Side-chain replacements in a minibinder against a fungal glutathione peroxidase

The starting design is a helical minibinder of 91 residues that sits against a loop and adjoining helix of a glutathione peroxidase from Agaricomycetes.

Target sequence: MTRADIKERVDKIIEENKVAVFSKSYCPYCMKAKKLLQNNYSDVQTTVLELDTENDGAQIQDYLQEKSGQRTVPNIFIGQKHIGGSSDLADLENEGKLKALMA

Starting binder sequence: SEEEELEEYLSKMSEEDRKEFLEVFELIEKYQLEYLRKKGVSAKDPKKVLKYYQEAFMKIEDKELEEKIMSVMKEEKIVKIFIFRLIEKLQ

Co-folded model of the target and the binder:
């Protein structure tokens, strides 16, 4: 895929889903984030893209770094806003702020 | 090789740290193998191995155990070695 195609794909995932998680299927921190979302927000429209199964996963990570400042996974967007990683998601939940972002 | 990479990683630890690491690593391995075998997963189907690997992790409710797992499995190379060994032991 070209860089323009990668940008279009990533931006569409973020735009069309309340929660977008860019993930790697073997990553324990990614599993921790997905577990939180599944347990507490299973009714929220969520898309997970497993970058380790994508031919262009590294290029997607490069674009995510340009877009958000973060290359690491999990890389989480809610309501098109960059949330961060697993610890950022957990902090919002523990502070009681995450539910409002899902609205 | 994956065994050589694991030994190199462990060689930088004190004997006590190595023992603790391996104790948790092997505990997780036993748990994961039992789960995969219960689900009838074949070593020839790595997509299902990854699916049930994730499922087994997400079913852990003991926070202390989860934190130990996170400390052992924090580096991608260690996770990949772990999964490779699961597949080998399923054969």
């Amino acid at each position: 895929m070209t860089r323009a195609d990668i940008k279009e794909r990533v931006d569409k995932i973020i735009e069309e889903n309340k929660v977008a998680v860019f993930s790697k299927s073997y990553c324990p921190y990614c599993m921790k984030a997905k577990k939180l979302l599944q347990n507490n927000y299973s009714d929220v429209q969520t898309t997970v893209l497993e970058l380790d199964t994508e031919n262009d996963g590294a290029q997607i990570q490069d674009y995510l770094q340009e877009k958000s400042g973060q290359r690491t996974v999990p890389n989480i967007f809610i309501g098109q806003k960059h949330i961060g990683g697993s610890s950022d998601l957990a902090d919002l939940e523990n502070e009681g702020k995450l539910k409002a972002l899902m609205a | 090789s994956e065994e050589e990479e694991l030994e190199e990683y462990l060689s930088k630890m004190s004997e006590e740290d190595r023992k603790e690491f391996l104790e948790v690593f092997e505990l997780i391995e036993k748990y994961q193998l039992e789960y995969l075998r219960k689900k009838g997963v074949s070593a020839k189907d790595p997509k299902k191995v990854l699916k049930y690997y994730q499922e087994a992790f997400m079913k852990i409710e003991d926070k202390e155990l989860e934190e130990k797992i996170m400390s052992v499995m924090k580096e991608e190379k260690i996770v990949k070695i772990f999964i490779f060994r699961l597949i080998e032991k399923l054969q």

The binder's third helix lays Tyr53, Gln54, Phe57 and Met58 along target Ser25, Tyr26, Met31, Lys34 and Lys35. In its fourth helix, Glu66 forms a salt bridge with target Lys35, and Met70 rests on target Pro28 and Tyr29. Its fifth helix gathers around target Tyr26. All structures and binding outcomes here are computed, not measured. Each variant is built from and compared with the incumbent, the best design so far.

1. Problem: If the binder carried glutamine 54 to histidine and methionine 58 to histidine, would its binding get stronger? Solution: No, it is predicted to weaken greatly. Gln54 hydrogen-bonds to target Lys34 and the Ser25 backbone, while Met58 lies against target Lys34 and Lys35. The variant has no reliable modelled placement. Rigid rings may fit poorly where flexible chains served, but neither replacement can be singled out.

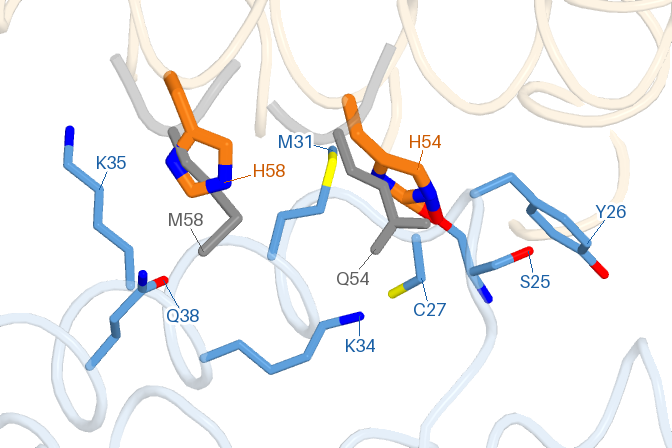
Glutamine 54 and methionine 58 to histidine near target Ser25, Met31, Lys34 and Lys35, with old side chains gray, new ones orange and target residues blue. Each close-up shows one of several predicted models, with close polar atoms joined by dashes; only those that persist from model to model count as bonds in the text.

2. Problem: Is binding preserved in the valine 79 to lysine variant? Solution: No, predicted binding is sharply reduced. Val79 nestles against target Tyr26 and Pro28, whereas the lysine variant finds no dependable position on the target. A long, charged side chain probably suits these rings poorly.

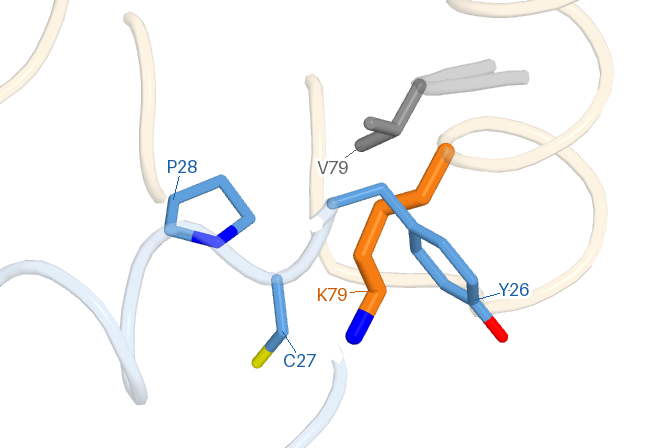
Valine 79 to lysine beside target Tyr26, Cys27 and Pro28.

3. Problem: Estimate whether glutamate 67 to leucine improves, impairs or maintains binding. Solution: The prediction is that it impairs binding. Neither side chain touches the target consistently, so contacts do not explain this. Losing a negative charge near a lysine-rich surface may matter.

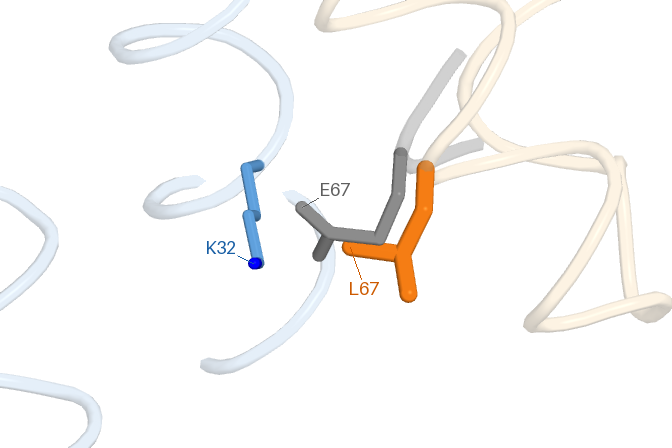
Glutamate 67 to leucine, shown with target Lys32.

4. Problem: Is binding impaired by isoleucine 28 to tyrosine? Solution: Not at all; predicted binding is greatly enhanced, and this variant becomes the incumbent. Ile28, in the binder's second helix, has no stable target contact, and tyrosine only grazes target Met31. So light a touch hardly explains the gain.

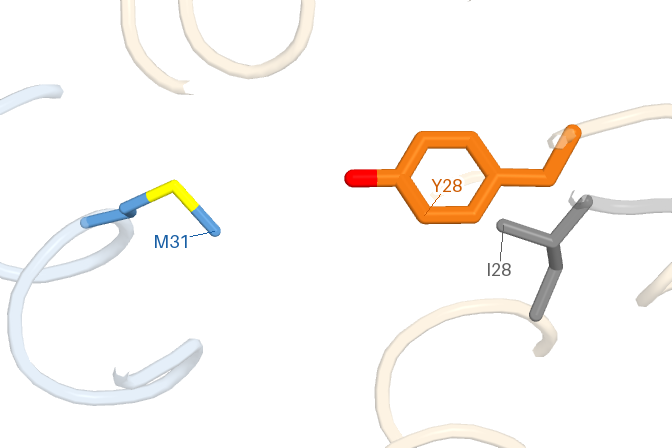
Isoleucine 28 to tyrosine, shown with target Met31.

5. Problem: Do glutamine 54 to tyrosine and glutamate 66 to methionine make this a weaker binder? Solution: Yes, it is predicted to be much weaker. Tyr54 leans on target Met31 and Lys34 but loses glutamine's hydrogen bond to Lys34. Uncharged Met66 gives up the salt bridge to target Lys35. Either polar loss could be responsible.

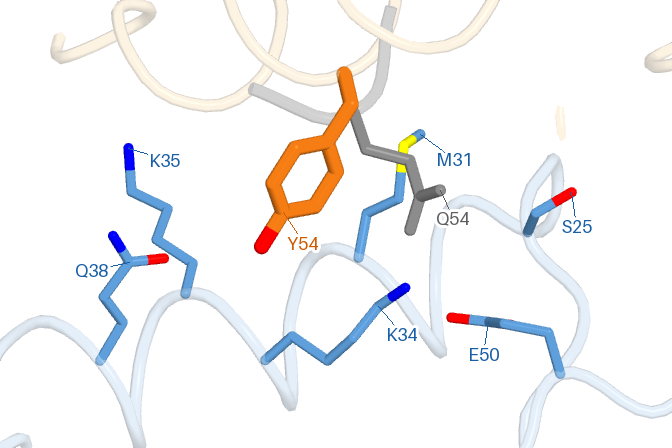
Glutamine 54 to tyrosine near target Ser25, Met31 and Lys34.

6. Problem: Would you keep or drop the variant with glutamine 54 to phenylalanine and glutamate 66 to tryptophan? Solution: Drop it; predicted binding suffers badly. Phe54 contacts target Met31, Lys34 and Gln38, and Trp66 contacts target Lys32 and Lys35. That packing apparently cannot repay the lost hydrogen bond and salt bridge. Binder Tyr53 also lets go of target Tyr26.

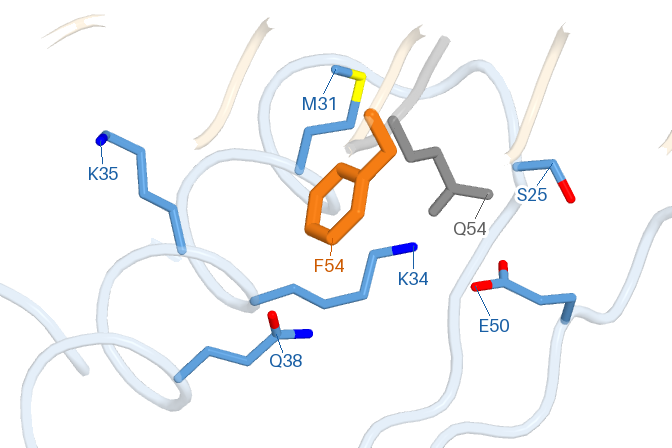
Glutamine 54 to phenylalanine near target Met31, Lys34 and Gln38.

7. Problem: With tyrosine 28 to leucine and glutamate 76 to lysine, would binding get stronger? Solution: No, a large weakening is predicted instead. Leu28 loses the faint contact with target Met31. Lys76 still lies against target Tyr26 but lacks glutamate's hydrogen bond to it, and binder Tyr53 also loses that ring. The charge reversal is a plausible cause, though this pair does not isolate it.

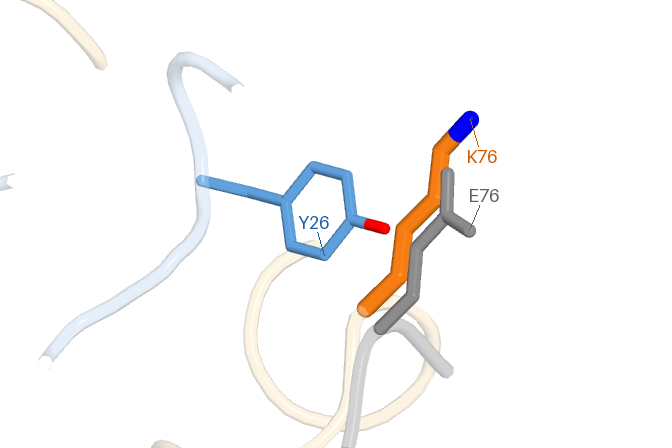
Glutamate 76 to lysine beside target Tyr26, with the old binder laid onto the new pose.

8. Problem: Is binding preserved with phenylalanine 57 to alanine and methionine 58 to tryptophan? Solution: No, modelled binding falls steeply. Phe57 covers target Met31 and Lys32; alanine keeps Met31 but not Lys32. Trp58 extends to target Gln38, and both new residues make backbone hydrogen bonds to target Lys35, yet binder Gln54 loses its bond to Lys34. Shifting bulk along the helix may disturb its seating.

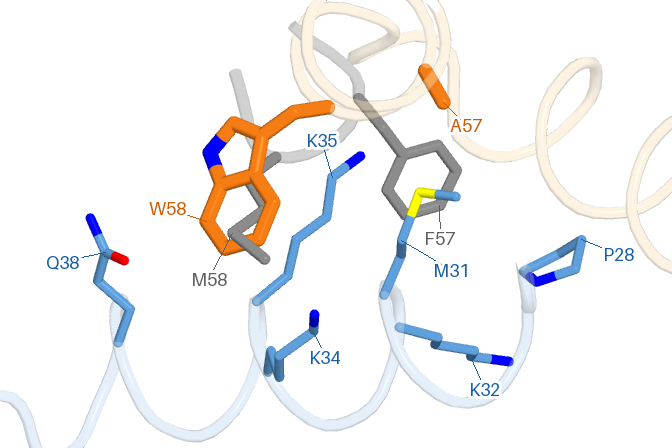
Phenylalanine 57 to alanine and methionine 58 to tryptophan near target Met31, Lys32, Lys35 and Gln38.

9. Problem: Estimate whether valine 79 to glutamine with lysine 80 to leucine improves, impairs or maintains binding. Solution: The pair likely improves it, by prediction, and both replacements are carried forward. Gln79 retains valine's contacts with target Tyr26 and Pro28 and adds Cys27. Leu80 settles against Tyr26, where the incumbent's lysine has no lasting contact. Binder Glu66 and Glu76 gain salt bridges to target Lys32 and Lys24, respectively. Fuller coverage of the loop may help, but the credit cannot be divided.

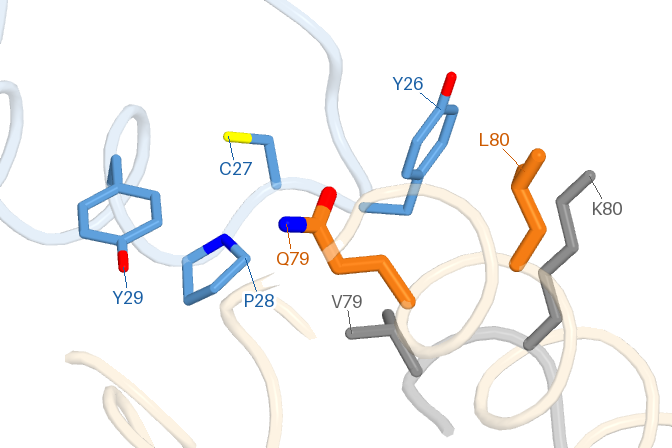
Valine 79 to glutamine and lysine 80 to leucine beside target Tyr26, Cys27 and Pro28.

10. Problem: Is binding impaired by glutamine 54 to phenylalanine with glutamine 79 to glutamate? Solution: Yes, the predicted impairment is large. Phe54 again forfeits the hydrogen bond to target Lys34. Glu79 keeps target Pro28 but loses Tyr26 and Cys27. As with lysine earlier, a charge at 79 may be unwelcome, although the ring at 54 could also account for the result.

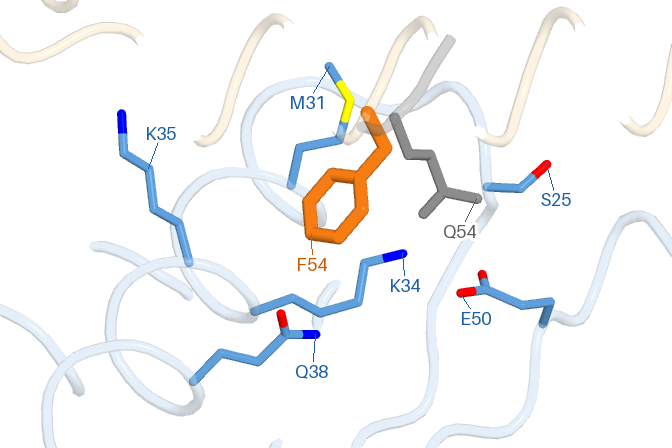
Glutamine 54 to phenylalanine, shown with target Ser25, Met31, Lys34 and Gln38.

11. Problem: Do glutamine 54 to asparagine and methionine 70 to leucine make this a weaker binder? Solution: No, a stronger one is predicted, and it becomes the incumbent. The shorter Asn54 keeps the hydrogen bond to target Lys34 and restores one to the Ser25 backbone. Leu70 preserves methionine's packing on target Pro28, Tyr29 and Lys32, adding a backbone hydrogen bond to Tyr29. Both retain their chemical character, and together may allow a closer fit.

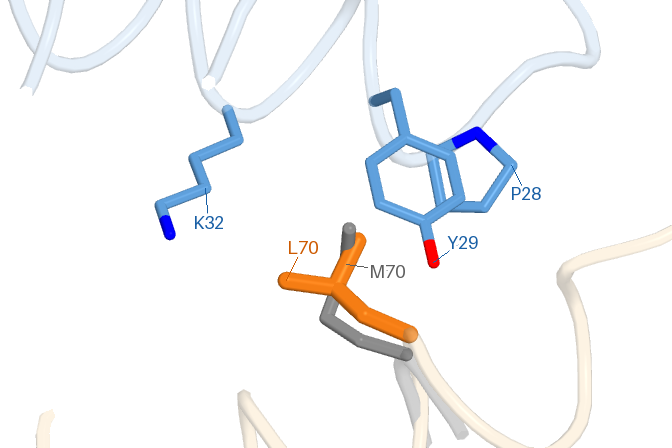
Methionine 70 to leucine beside target Pro28, Tyr29 and Lys32.

12. Problem: Would you keep or drop glutamate 66 to alanine with glutamine 79 to phenylalanine? Solution: Drop it; computed binding suffers greatly. Ala66 merely brushes target Lys35, with no salt bridge. Phe79 trades target Cys27 for Tyr26 while keeping Pro28, and binder Tyr53 loses Tyr26. The missing charge, the added bulk or both may be responsible.

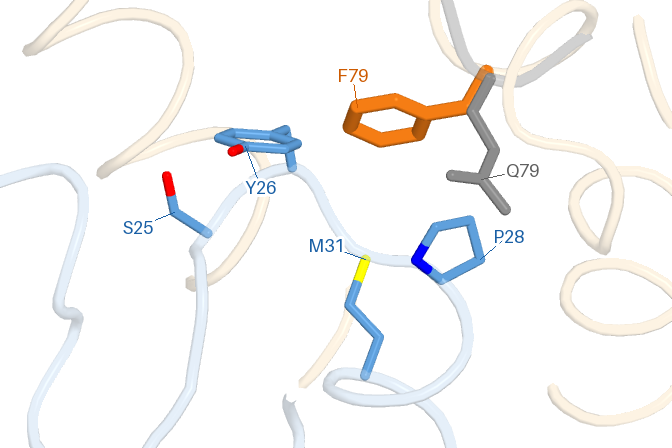
Glutamine 79 to phenylalanine near target Tyr26 and Pro28, with the old binder laid onto the new pose.

13. Problem: If the binder carried tyrosine 28 to leucine alone, would binding get stronger? Solution: No, predicted binding stays about the same, and Tyr28 remains. The slight touch on target Met31 disappears, while binder Phe57 gains target Pro28. Tyrosine thus seems dispensable in this incumbent, which points toward Lys76 as the problem in variant 7.

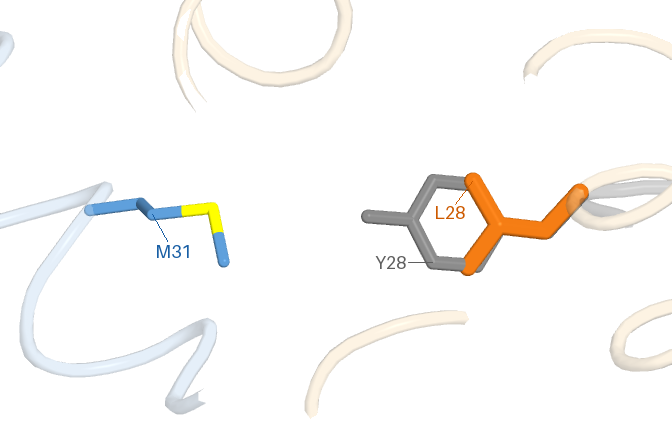
Tyrosine 28 to leucine, shown with target Met31.

14. Problem: Is binding preserved with lysine 74 to phenylalanine and glutamate 76 to aspartate? Solution: No, the predicted binding is reduced. Phe74 rests against target Tyr29, which lysine only skims. Asp76 keeps the hydrogen bond to target Tyr26 but loses both the packing against it and the salt bridge to target Lys24. Aspartate may be too short, though its effect is not isolated.

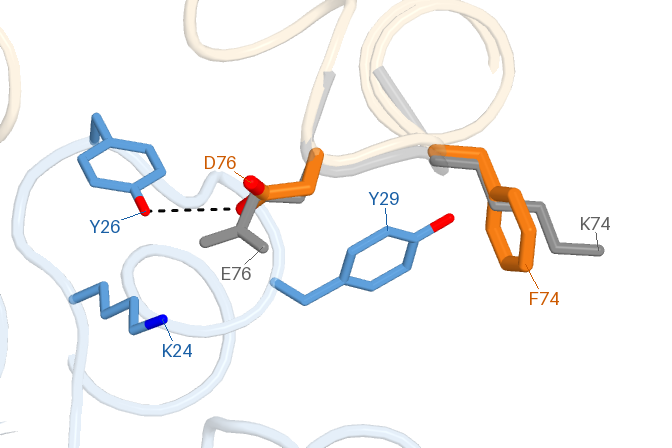
Lysine 74 to phenylalanine and glutamate 76 to aspartate near target Lys24, Tyr26 and Tyr29.

15. Problem: Estimate whether glutamate 66 to valine with glutamate 76 to lysine improves, impairs or maintains binding. Solution: A severe impairment is predicted. Val66 touches target Lys35 and Lys76 touches target Tyr26, but the salt bridges to Lys35 and Lys24 and the hydrogen bond to Tyr26 vanish. Contact alone seems a poor substitute for complementary charge.

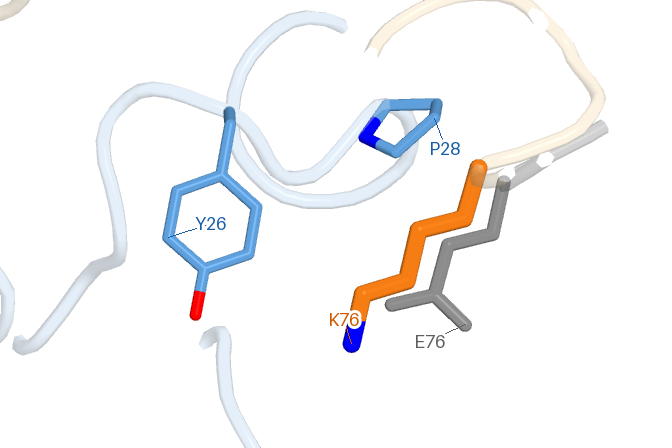
Glutamate 76 to lysine near target Tyr26 and Pro28, with the old binder laid onto the new pose.

16. Problem: Is binding impaired by isoleucine 60 to threonine? Solution: No, it is predicted to be preserved, and the incumbent stays. This binder loop residue hydrogen-bonds to target Lys35 through its backbone, as threonine also does. Threonine adds another hydrogen bond to Lys35 without evident benefit, perhaps because water competes for it.

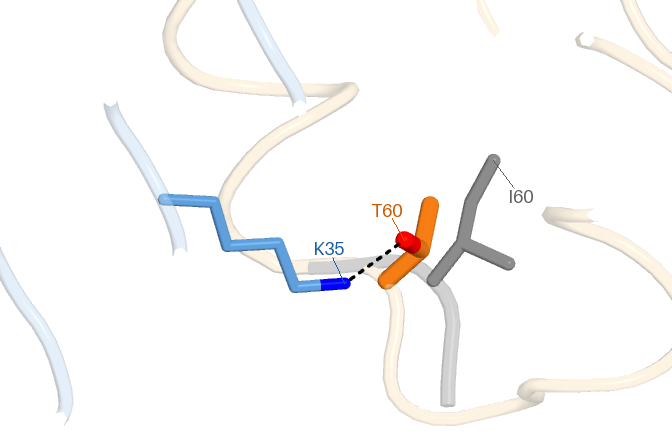
Isoleucine 60 to threonine beside target Lys35.

The best design overall is variant 11, carrying Tyr28, Asn54, Leu70, Gln79 and Leu80. Its interface is modelled with confidence, and its predicted binding is far better than the starting design's.

Final binder sequence: SEEEELEEYLSKMSEEDRKEFLEVFELYEKYQLEYLRKKGVSAKDPKKVLKYYNEAFMKIEDKELEEKILSVMKEEKIQLIFIFRLIEKLQ

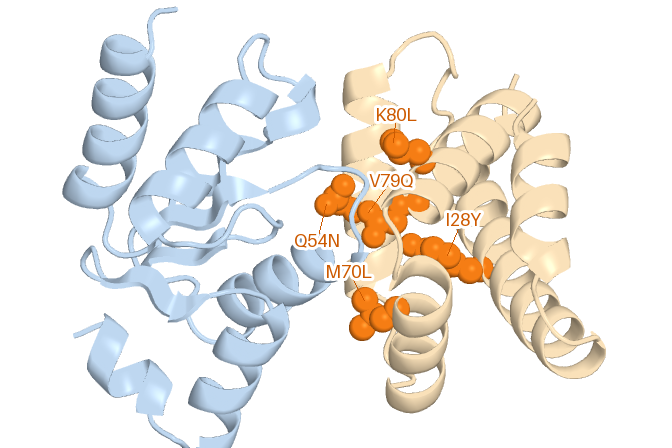
The final complex, with the target pale blue, the binder pale orange and side chains that differ from the start as orange spheres.

For this target, the predictions favor hydrophobic packing bordered by acidic side chains. Binder Tyr53, Phe57 and Met58 cover the stretch from target Tyr26 to Lys35, Leu70 and Met73 meet Pro28, and Leu80 meets Tyr26. Binder glutamates 66, 67 and 76 pair with target Lys35, Lys32 and Lys24, respectively. Position 54 appears to want an amide that can hydrogen-bond to target Lys34, and position 79 a neutral side chain of modest size. Binder position 60 works through its backbone, and position 28 does well with tyrosine or leucine, for reasons the contacts leave unclear. The predictions discourage rings at 54 or 58, alanine at 57, charge or aromatic bulk at 79, and removing or shortening the glutamates, though much of that evidence comes from paired replacements.